# Shaping a nanobody against an Asp23/Gls24 protein

The target is an Asp23/Gls24 family envelope stress response protein from Thermotogales.

Target sequence: MGNITISDNVISEIAYRSICSVYGVEPDDKEFKKLRKNISVERTPEDNVIINVKLEAPYGENILEFSKNIMKTITENVSQMTEKVVEAVNVVVIGVSEREFNKNS

Starting nanobody, numbered sequentially along the chain: ELQLVESGGGLVQAGGSLTVSCAASGFTISDFNMGWSRQAPGKERELVAAILLFGNTKYADTVKGRFTISRDNAKNTLYLQMNSLKPEDTAMYYCAKIRGLYTIDNAYWGQGTQVTVSG

Folding the sequences together gives this model.
């Protein structure tokens, strides 16, 4: 059996799609595509994964609970897809978005 | 524009099987966590099955081993296969689009389809 290497770009894309699902937006959303630039991946010496995310919290939501949901969702998806240990997901809330996100009308 | 339409409910004898379906429109089901909840008269709504963004499944203990959640991405349709049905499974079954990991809070769901298990 040869070797399998999982690139940081793959991990970043899994994180991006995880974030989109928490916001309730499709991955091809024009404004959300820009979020990709705010995701970075680091590796520890043990080849564990650290994911850093800068994002705007949805207006009217509890910022801490929203951020925990982001962290848990990214961790679950990256761990499941790559079988790597996610050592940390660091969320920096850089603002509050006034955009309405999907809810029952 | 967002719609979830459940179908396939009906009357079934205890020990029998039934598949319920959920046709989704206005979004791509594989981009989100999806689930099935149920509510019996006088009871709280409970999440019975979920399929996560990348395909992992979760089940309530009361249905584990008997129910199977699945999706057909080409048809944008979610399914729940229910086997070894019991009278206690009698409920309105709702398809759900879930925001976040495992909760039905802040979820969007359809009108439901009735499943009645007799005997």
């Amino acid at each position: 059996m040869g070797n399998i290497t999982i690139s940081d770009n793959v991990i970043s894309e899994i994180a991006y799609r995880s974030i989109c699902s928490v916001y309730g937006v499709e991955p091809d959303d024009k404004e959300f595509k820009k979020l990709r630039k705010n995701i970075s991946v680091e590796r520890t010496p043990e080849d564990n994964v650290i994911i850093n995310v800068k994002l705007e919290a949805p207006y009217g939501e509890n910022i801490l609970e929203f951020s925990k949901n982001i962290m848990k969702t990214i961790t679950e998806n990256v761990s499941q897809m790559t079988e790597k240990v996610v050592e940390a997901v660091n969320v920096v809330v850089i603002g509050v978005s006034e955009r309405e996100f999907n809810k029952n009308s | 524009e967002l719609q979830l339409v459940e179908s396939g409910g009906g009357l079934v004898q205890a020990g029998g099987s039934l598949t319920v379906s959920c046709a989704a429109s206005g979004f791509t089901i594989s981009d989100f966590n999806m689930g099935w909840s149920r509510q019996a008269p006088g009871k709280e709504r409970e999440l019975v099955a979920a399929i996560l963004l990348f395909g992992n499944t979760k089940y309530a203990d009361t249905v584990k081993g008997r129910f199977t959640i699945s999706r057909d991405n080409a048809k944008n349709t979610l399914y729940l296969q229910m086997n070894s049905l019991k009278p206690e499974d009698t409920a309105m079954y709702y398809c759900a689009k879930i925001r976040g990991l495992y909760t039905i809070d802040n979820a969007y769901w359809g009108q439901g389809t009735q499943v009645t298990v007799s005997g």

Every structure and effect described here is a computed prediction, not a measurement.

## The CDR2 and CDR3 loops

The first trial combines F54Q, R99Q and Y102R. The binder's Phe54 rests against target Ile14, Arg17, Asn77 and Met81. Its Arg99 hydrogen-bonds to the target's Val22 backbone and pairs with Glu61, while its Tyr102 grazes target Glu76. With these replacements, would binding remain the same?

Result: No, it is predicted to decrease. The variant has no reliable placement on the target. Lost aromatic packing or a lost salt bridge could be responsible, but the effects cannot be separated.

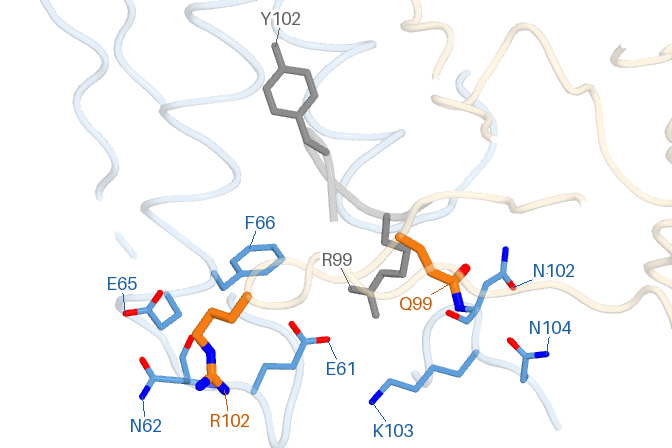
R99Q and Y102R, overlaid on the earlier pose near target Glu61 and Phe66, with old side chains gray, new ones orange and target residues blue. Dashes in these pictures mark polar contacts in a single prediction; some don't hold up in repeat predictions, and the text doesn't count them.

The binder's Gly100 lightly contacts target Ser21, Val22, Asn69 and Thr73. Would you expect G100T to loosen the hold?

Result: Yes, the modelled hold loosens. The pose becomes uncertain, perhaps because a branched side chain crowds this spot.

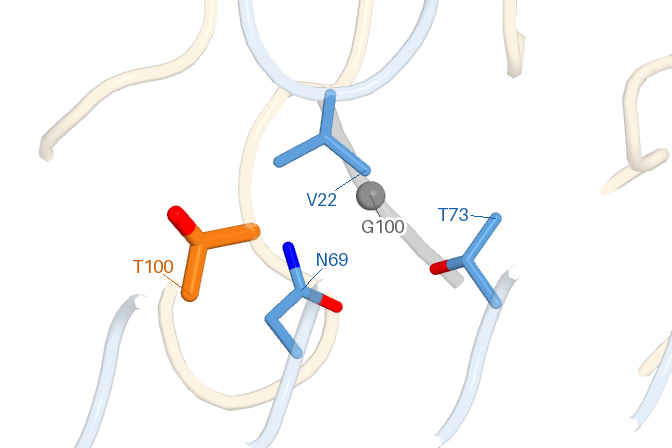
G100T beside target Val22, Asn69 and Thr73.

The binder's Asn56 lies against target Gln80 and hydrogen-bonds to it. What is the expected effect of N56V?

Result: It is expected to diminish binding. No dependable pose emerges. Valine's side chain cannot hydrogen-bond, which may explain the loss.

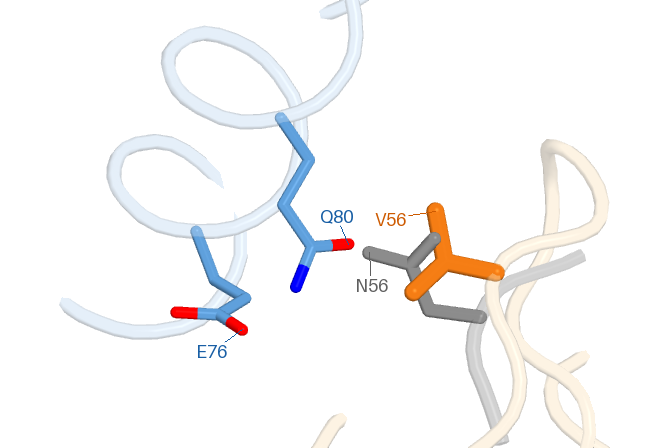
N56V near target Glu76 and Gln80.

The binder's Phe54 covers target Ile14, Arg17, Asn77 and Met81. If F54V were the only difference, would binding remain the same?

Result: No, predicted binding decreases. The binder's position is unresolved, and valine is probably too short to span this patch.

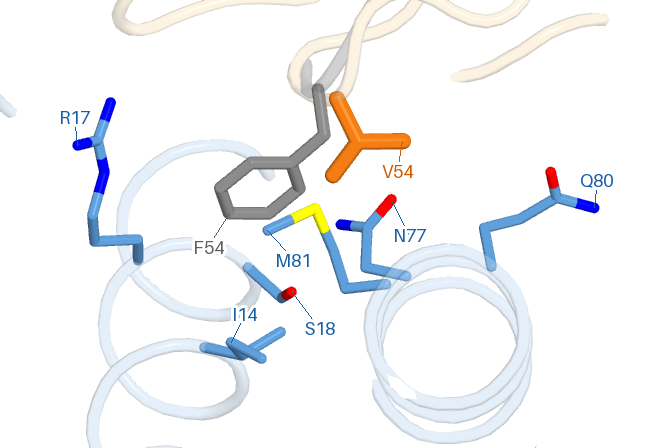
F54V overlaid on the earlier pose, near target Ile14, Arg17, Asn77 and Met81.

F54I offers the same target patch an isoleucine in place of the ring. Would it loosen the hold?

Result: Yes, the computed hold loosens, again without a trustworthy pose. Hydrophobicity alone seems insufficient, so the ring's reach or flatness may matter. The starting nanobody remains the best design so far.

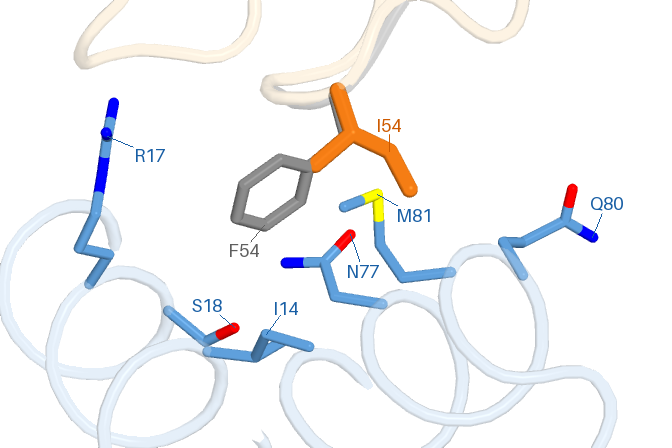
F54I overlaid on the earlier pose, near target Ile14, Arg17, Asn77 and Met81.

## CDR1 and the target's Glu26 loop

The binder's Asp31 forms a salt bridge with target Arg17, touches Pro27 and sits near Glu26. How is D31H expected to affect binding?

Result: It is expected to enhance binding greatly, and it is carried forward. His31 gives up the salt bridge, keeps touching target Pro27 and hydrogen-bonds to Glu26. Trading repulsion between acids for a hydrogen bond probably outweighs the lost pairing.

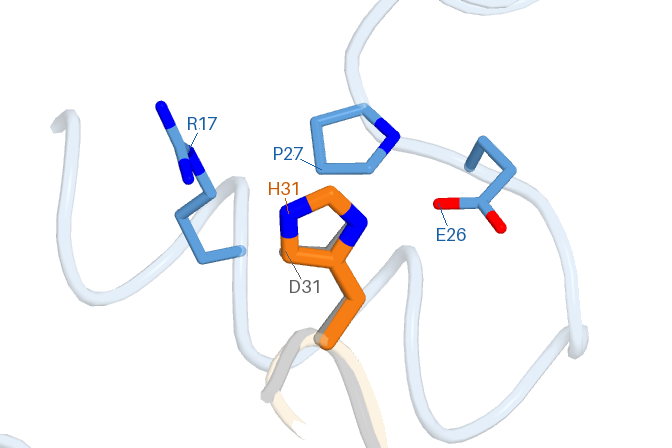
D31H with target Arg17, Glu26 and Pro27.

The binder's Phe32 nestles against target Ser21, Gly24, Val25 and Glu26. With F32W, would binding match the best design so far?

Result: No, it is predicted to fall sharply. The complex has no convincing arrangement, suggesting that tryptophan is too bulky here.

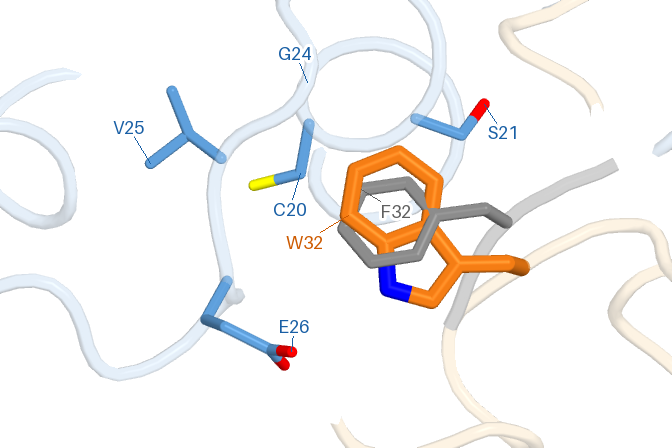
F32W near target Ser21, Gly24, Val25 and Glu26.

## CDR1 and CDR3 along the target's helices

The binder's Thr103 makes no consistent contact with the target. Would T103N loosen the hold?

Result: No, the predicted hold is about the same, and Thr103 stays. Asn103 brushes target Asn69 and the binder's Tyr102 now meets target Lys72, but these contacts apparently add little.

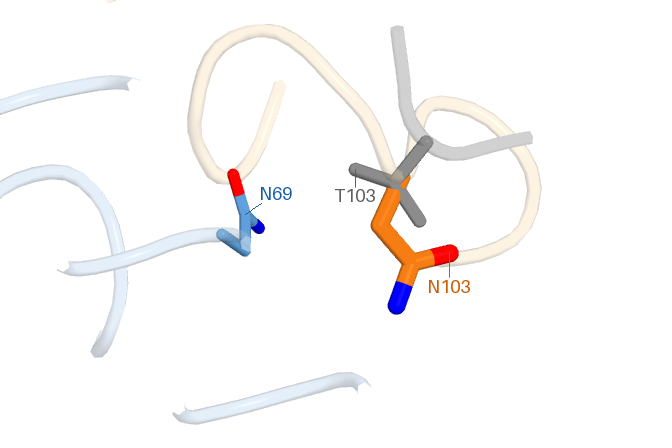
T103N near target Asn69.

The binder's Leu101 leans on target Lys72 and Glu76. What should L101Y do to binding?

Result: It is expected to enhance binding, and it is kept. Tyr101 lies against target Lys72 and makes backbone hydrogen bonds with Asn69 and Thr73. The larger residue may seat the loop better along the helix.

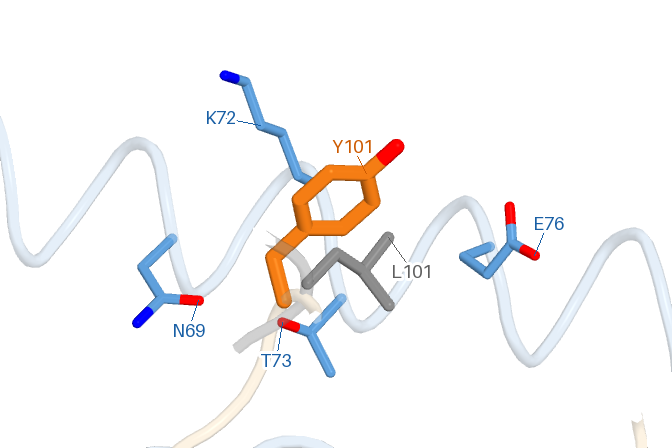
L101Y with target Asn69, Lys72, Thr73 and Glu76.

F32T puts threonine where the binder's ring meets target Ser21, Gly24, Val25 and Glu26. Would binding remain the same?

Result: No, computed binding drops steeply. Thr32 retains only a glancing contact with target Ser21, and is probably too small to cover the loop.

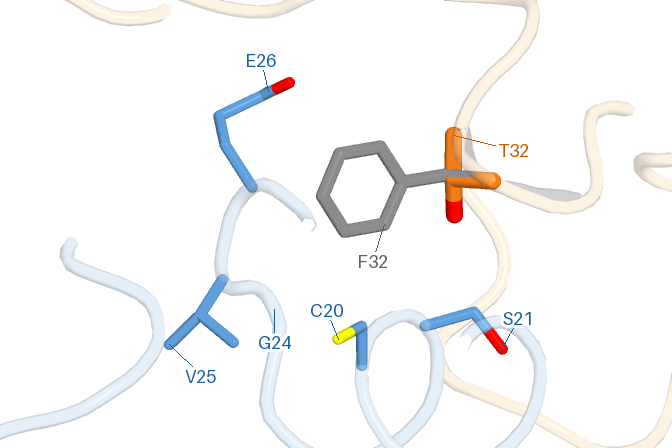
F32T near target Ser21, Gly24, Val25 and Glu26.

The binder's Gly100 now shares a backbone-to-backbone hydrogen bond with target Ser21. Would G100T loosen the hold in this setting?

Result: Yes, it is predicted to loosen. Thr100 presses on target Asn69 and other packing appears, but the binder's Arg99 and Tyr101 lose their backbone hydrogen bonds to that helix. Threonine seems to displace the loop.

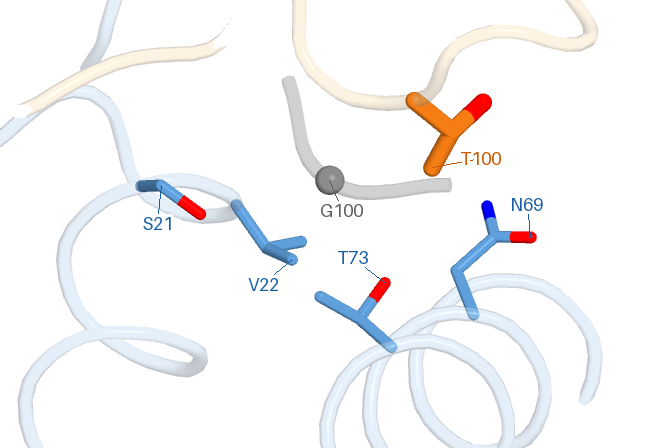
G100T among target Ser21, Val22, Asn69 and Thr73.

The binder's Ile98 skims target Ser21, its Tyr102 skims target Glu76, and its Ile104 has no lasting contact. What is the expected effect of I98L, Y102D and I104L together?

Result: They are expected to enhance binding, and all are carried forward. Asp102 forms a salt bridge with target Lys72, while the leucines engage no more than their predecessors. The binder's Asn33, Lys58 and Lys97 gain contacts with target Ser21, Glu76 and Gly24 respectively, though backbone bonds to target Asn69 and Thr73 disappear. The charge pair plausibly helps, but no trial isolates it.

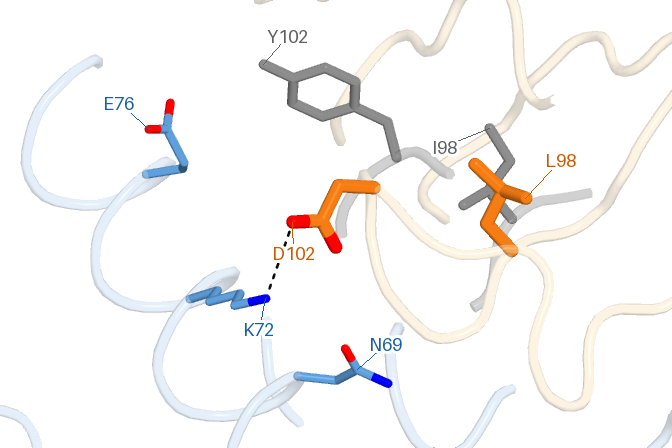
Y102D and I98L, with target Asn69, Lys72 and Glu76.

In this design, the binder's Gly100 only just reaches target Asn69 and Thr73. With G100T alone, would binding remain the same?

Result: No, modelled binding decreases. Thr100 meets target Asn69, while the binder's Lys97, Arg99 and Tyr101 each lose packing. A setback in every background tried suggests that the loop needs glycine's small size or flexibility.

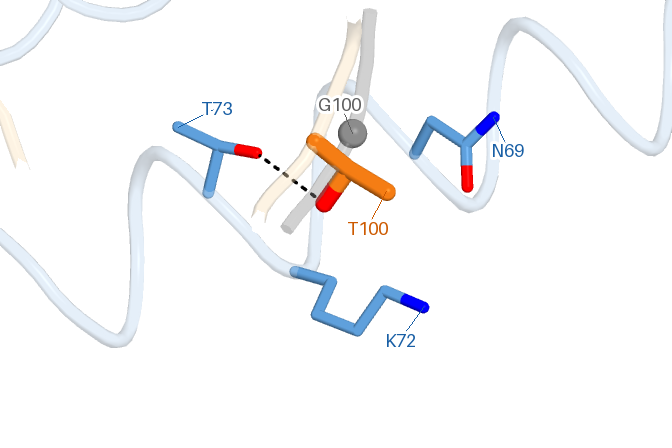
G100T beside target Asn69, Lys72 and Thr73.

The binder's Tyr101 now rests on target Lys72, Thr73 and Glu76. Would you expect Y101R to loosen the hold?

Result: No, the computed hold is essentially unchanged, and Tyr101 stays. Arg101 contacts target Thr73 and forms a salt bridge with Glu76, but the binder's Leu52 and Asn56 lose touch with that glutamate. These and other shifts may cancel out.

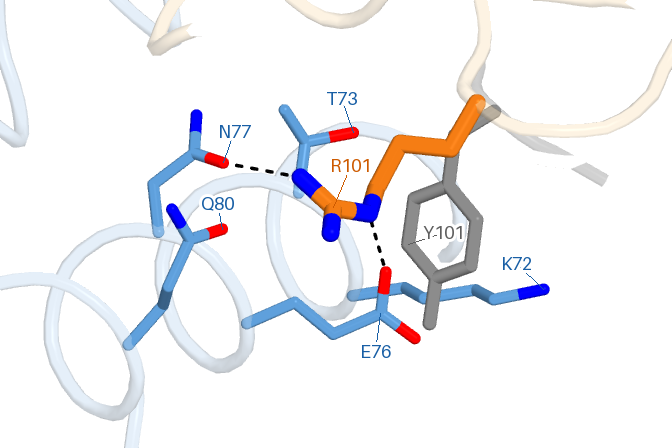
Y101R with target Lys72, Thr73 and Glu76.

## Around the target's Ser21 and Glu61

F32Y adds a hydroxyl to the binder ring that sits against target Ser21, Gly24, Val25 and Glu26. What is the expected effect?

Result: It is expected to diminish binding greatly. Tyr32 keeps those contacts and adds hydrogen bonding to target Glu26, while the binder's Tyr108 parts from target Lys103. The contacts do not explain so large a loss.

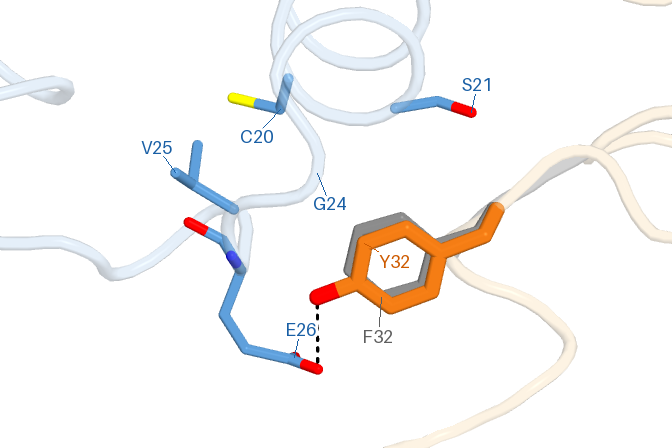
F32Y near target Ser21, Gly24, Val25 and Glu26.

The binder's Arg99 lies along target Val22 and Tyr23, hydrogen-bonds to the Val22 backbone and pairs with Glu61. With R99F, would binding remain the same?

Result: No, predicted binding is far weaker. Phe99 touches target Val22, Gly24 and Asn102 and makes a backbone hydrogen bond with Asn69. A ring cannot supply arginine's charge or side-chain hydrogen bonding, which likely accounts for much of the drop.

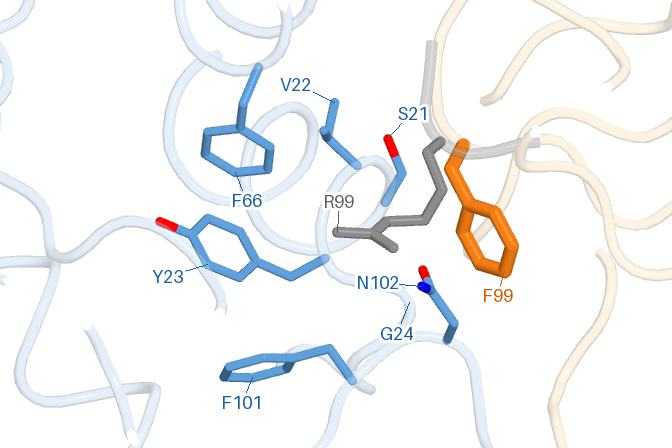
R99F among target Val22, Tyr23, Gly24 and Asn102.

The binder's Asn106 touches and hydrogen-bonds to target Glu61 and Lys103. Would N106F loosen the hold?

Result: Yes, the modelled hold loosens. Phe106 rests against target Glu61 and Asn102 without those bonds, and the binder's Asn33 and Trp109 lose backbone hydrogen bonds. This charged patch probably prefers a polar partner.

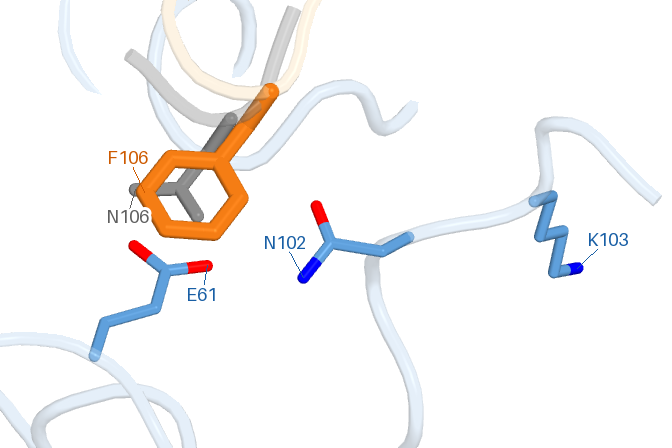
N106F with target Glu61, Asn102 and Lys103.

The binder's Asn33 makes a backbone hydrogen bond with target Ser21. What is N33V expected to do?

Result: It is expected to enhance binding, and it is kept. Val33 makes the same bond, so the contacts offer no explanation. One possibility is that valine steadies the local backbone.

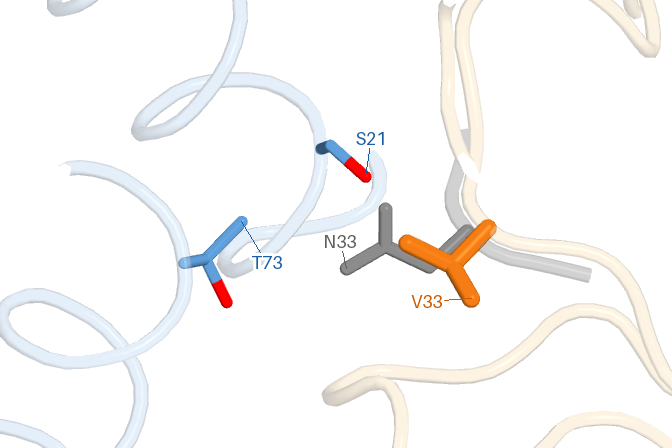
N33V near target Ser21 and Thr73.

## The whole interface

The best design overall carries D31H, N33V, I98L, L101Y, Y102D and I104L. Its interface is confidently modelled, and it is predicted to bind far better than the starting nanobody.

Final sequence: ELQLVESGGGLVQAGGSLTVSCAASGFTISHFVMGWSRQAPGKERELVAAILLFGNTKYADTVKGRFTISRDNAKNTLYLQMNSLKPEDTAMYYCAKLRGYDTLDNAYWGQGTQVTVSG

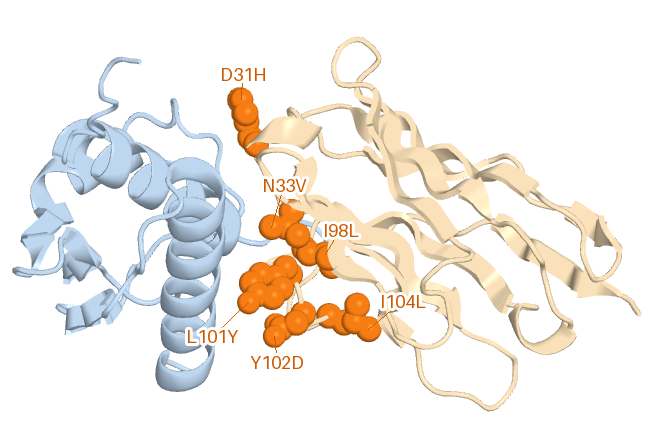
The final complex, with the target pale blue, the binder pale orange and the replaced side chains as orange spheres.

In the binder's CDR1, the predictions favor histidine over an acid at 31, beside target Glu26, followed by phenylalanine at 32 and valine at 33. In CDR2, they favor phenylalanine at 54 against target Asn77 and Met81, and a polar asparagine at 56 beside target Gln80.

In CDR3, they favor arginine at 99 and asparagine at 106 near target Glu61, glycine at 100, and a long side chain, tyrosine or arginine, at 101. Aspartate at 102 complements target Lys72, though its support comes from a combined replacement.

The predictions argue against tryptophan, threonine or even tyrosine at binder position 32, smaller aliphatic residues at 54, threonine at 100, and the hydrophobic replacements tried at 56, 99 and 106.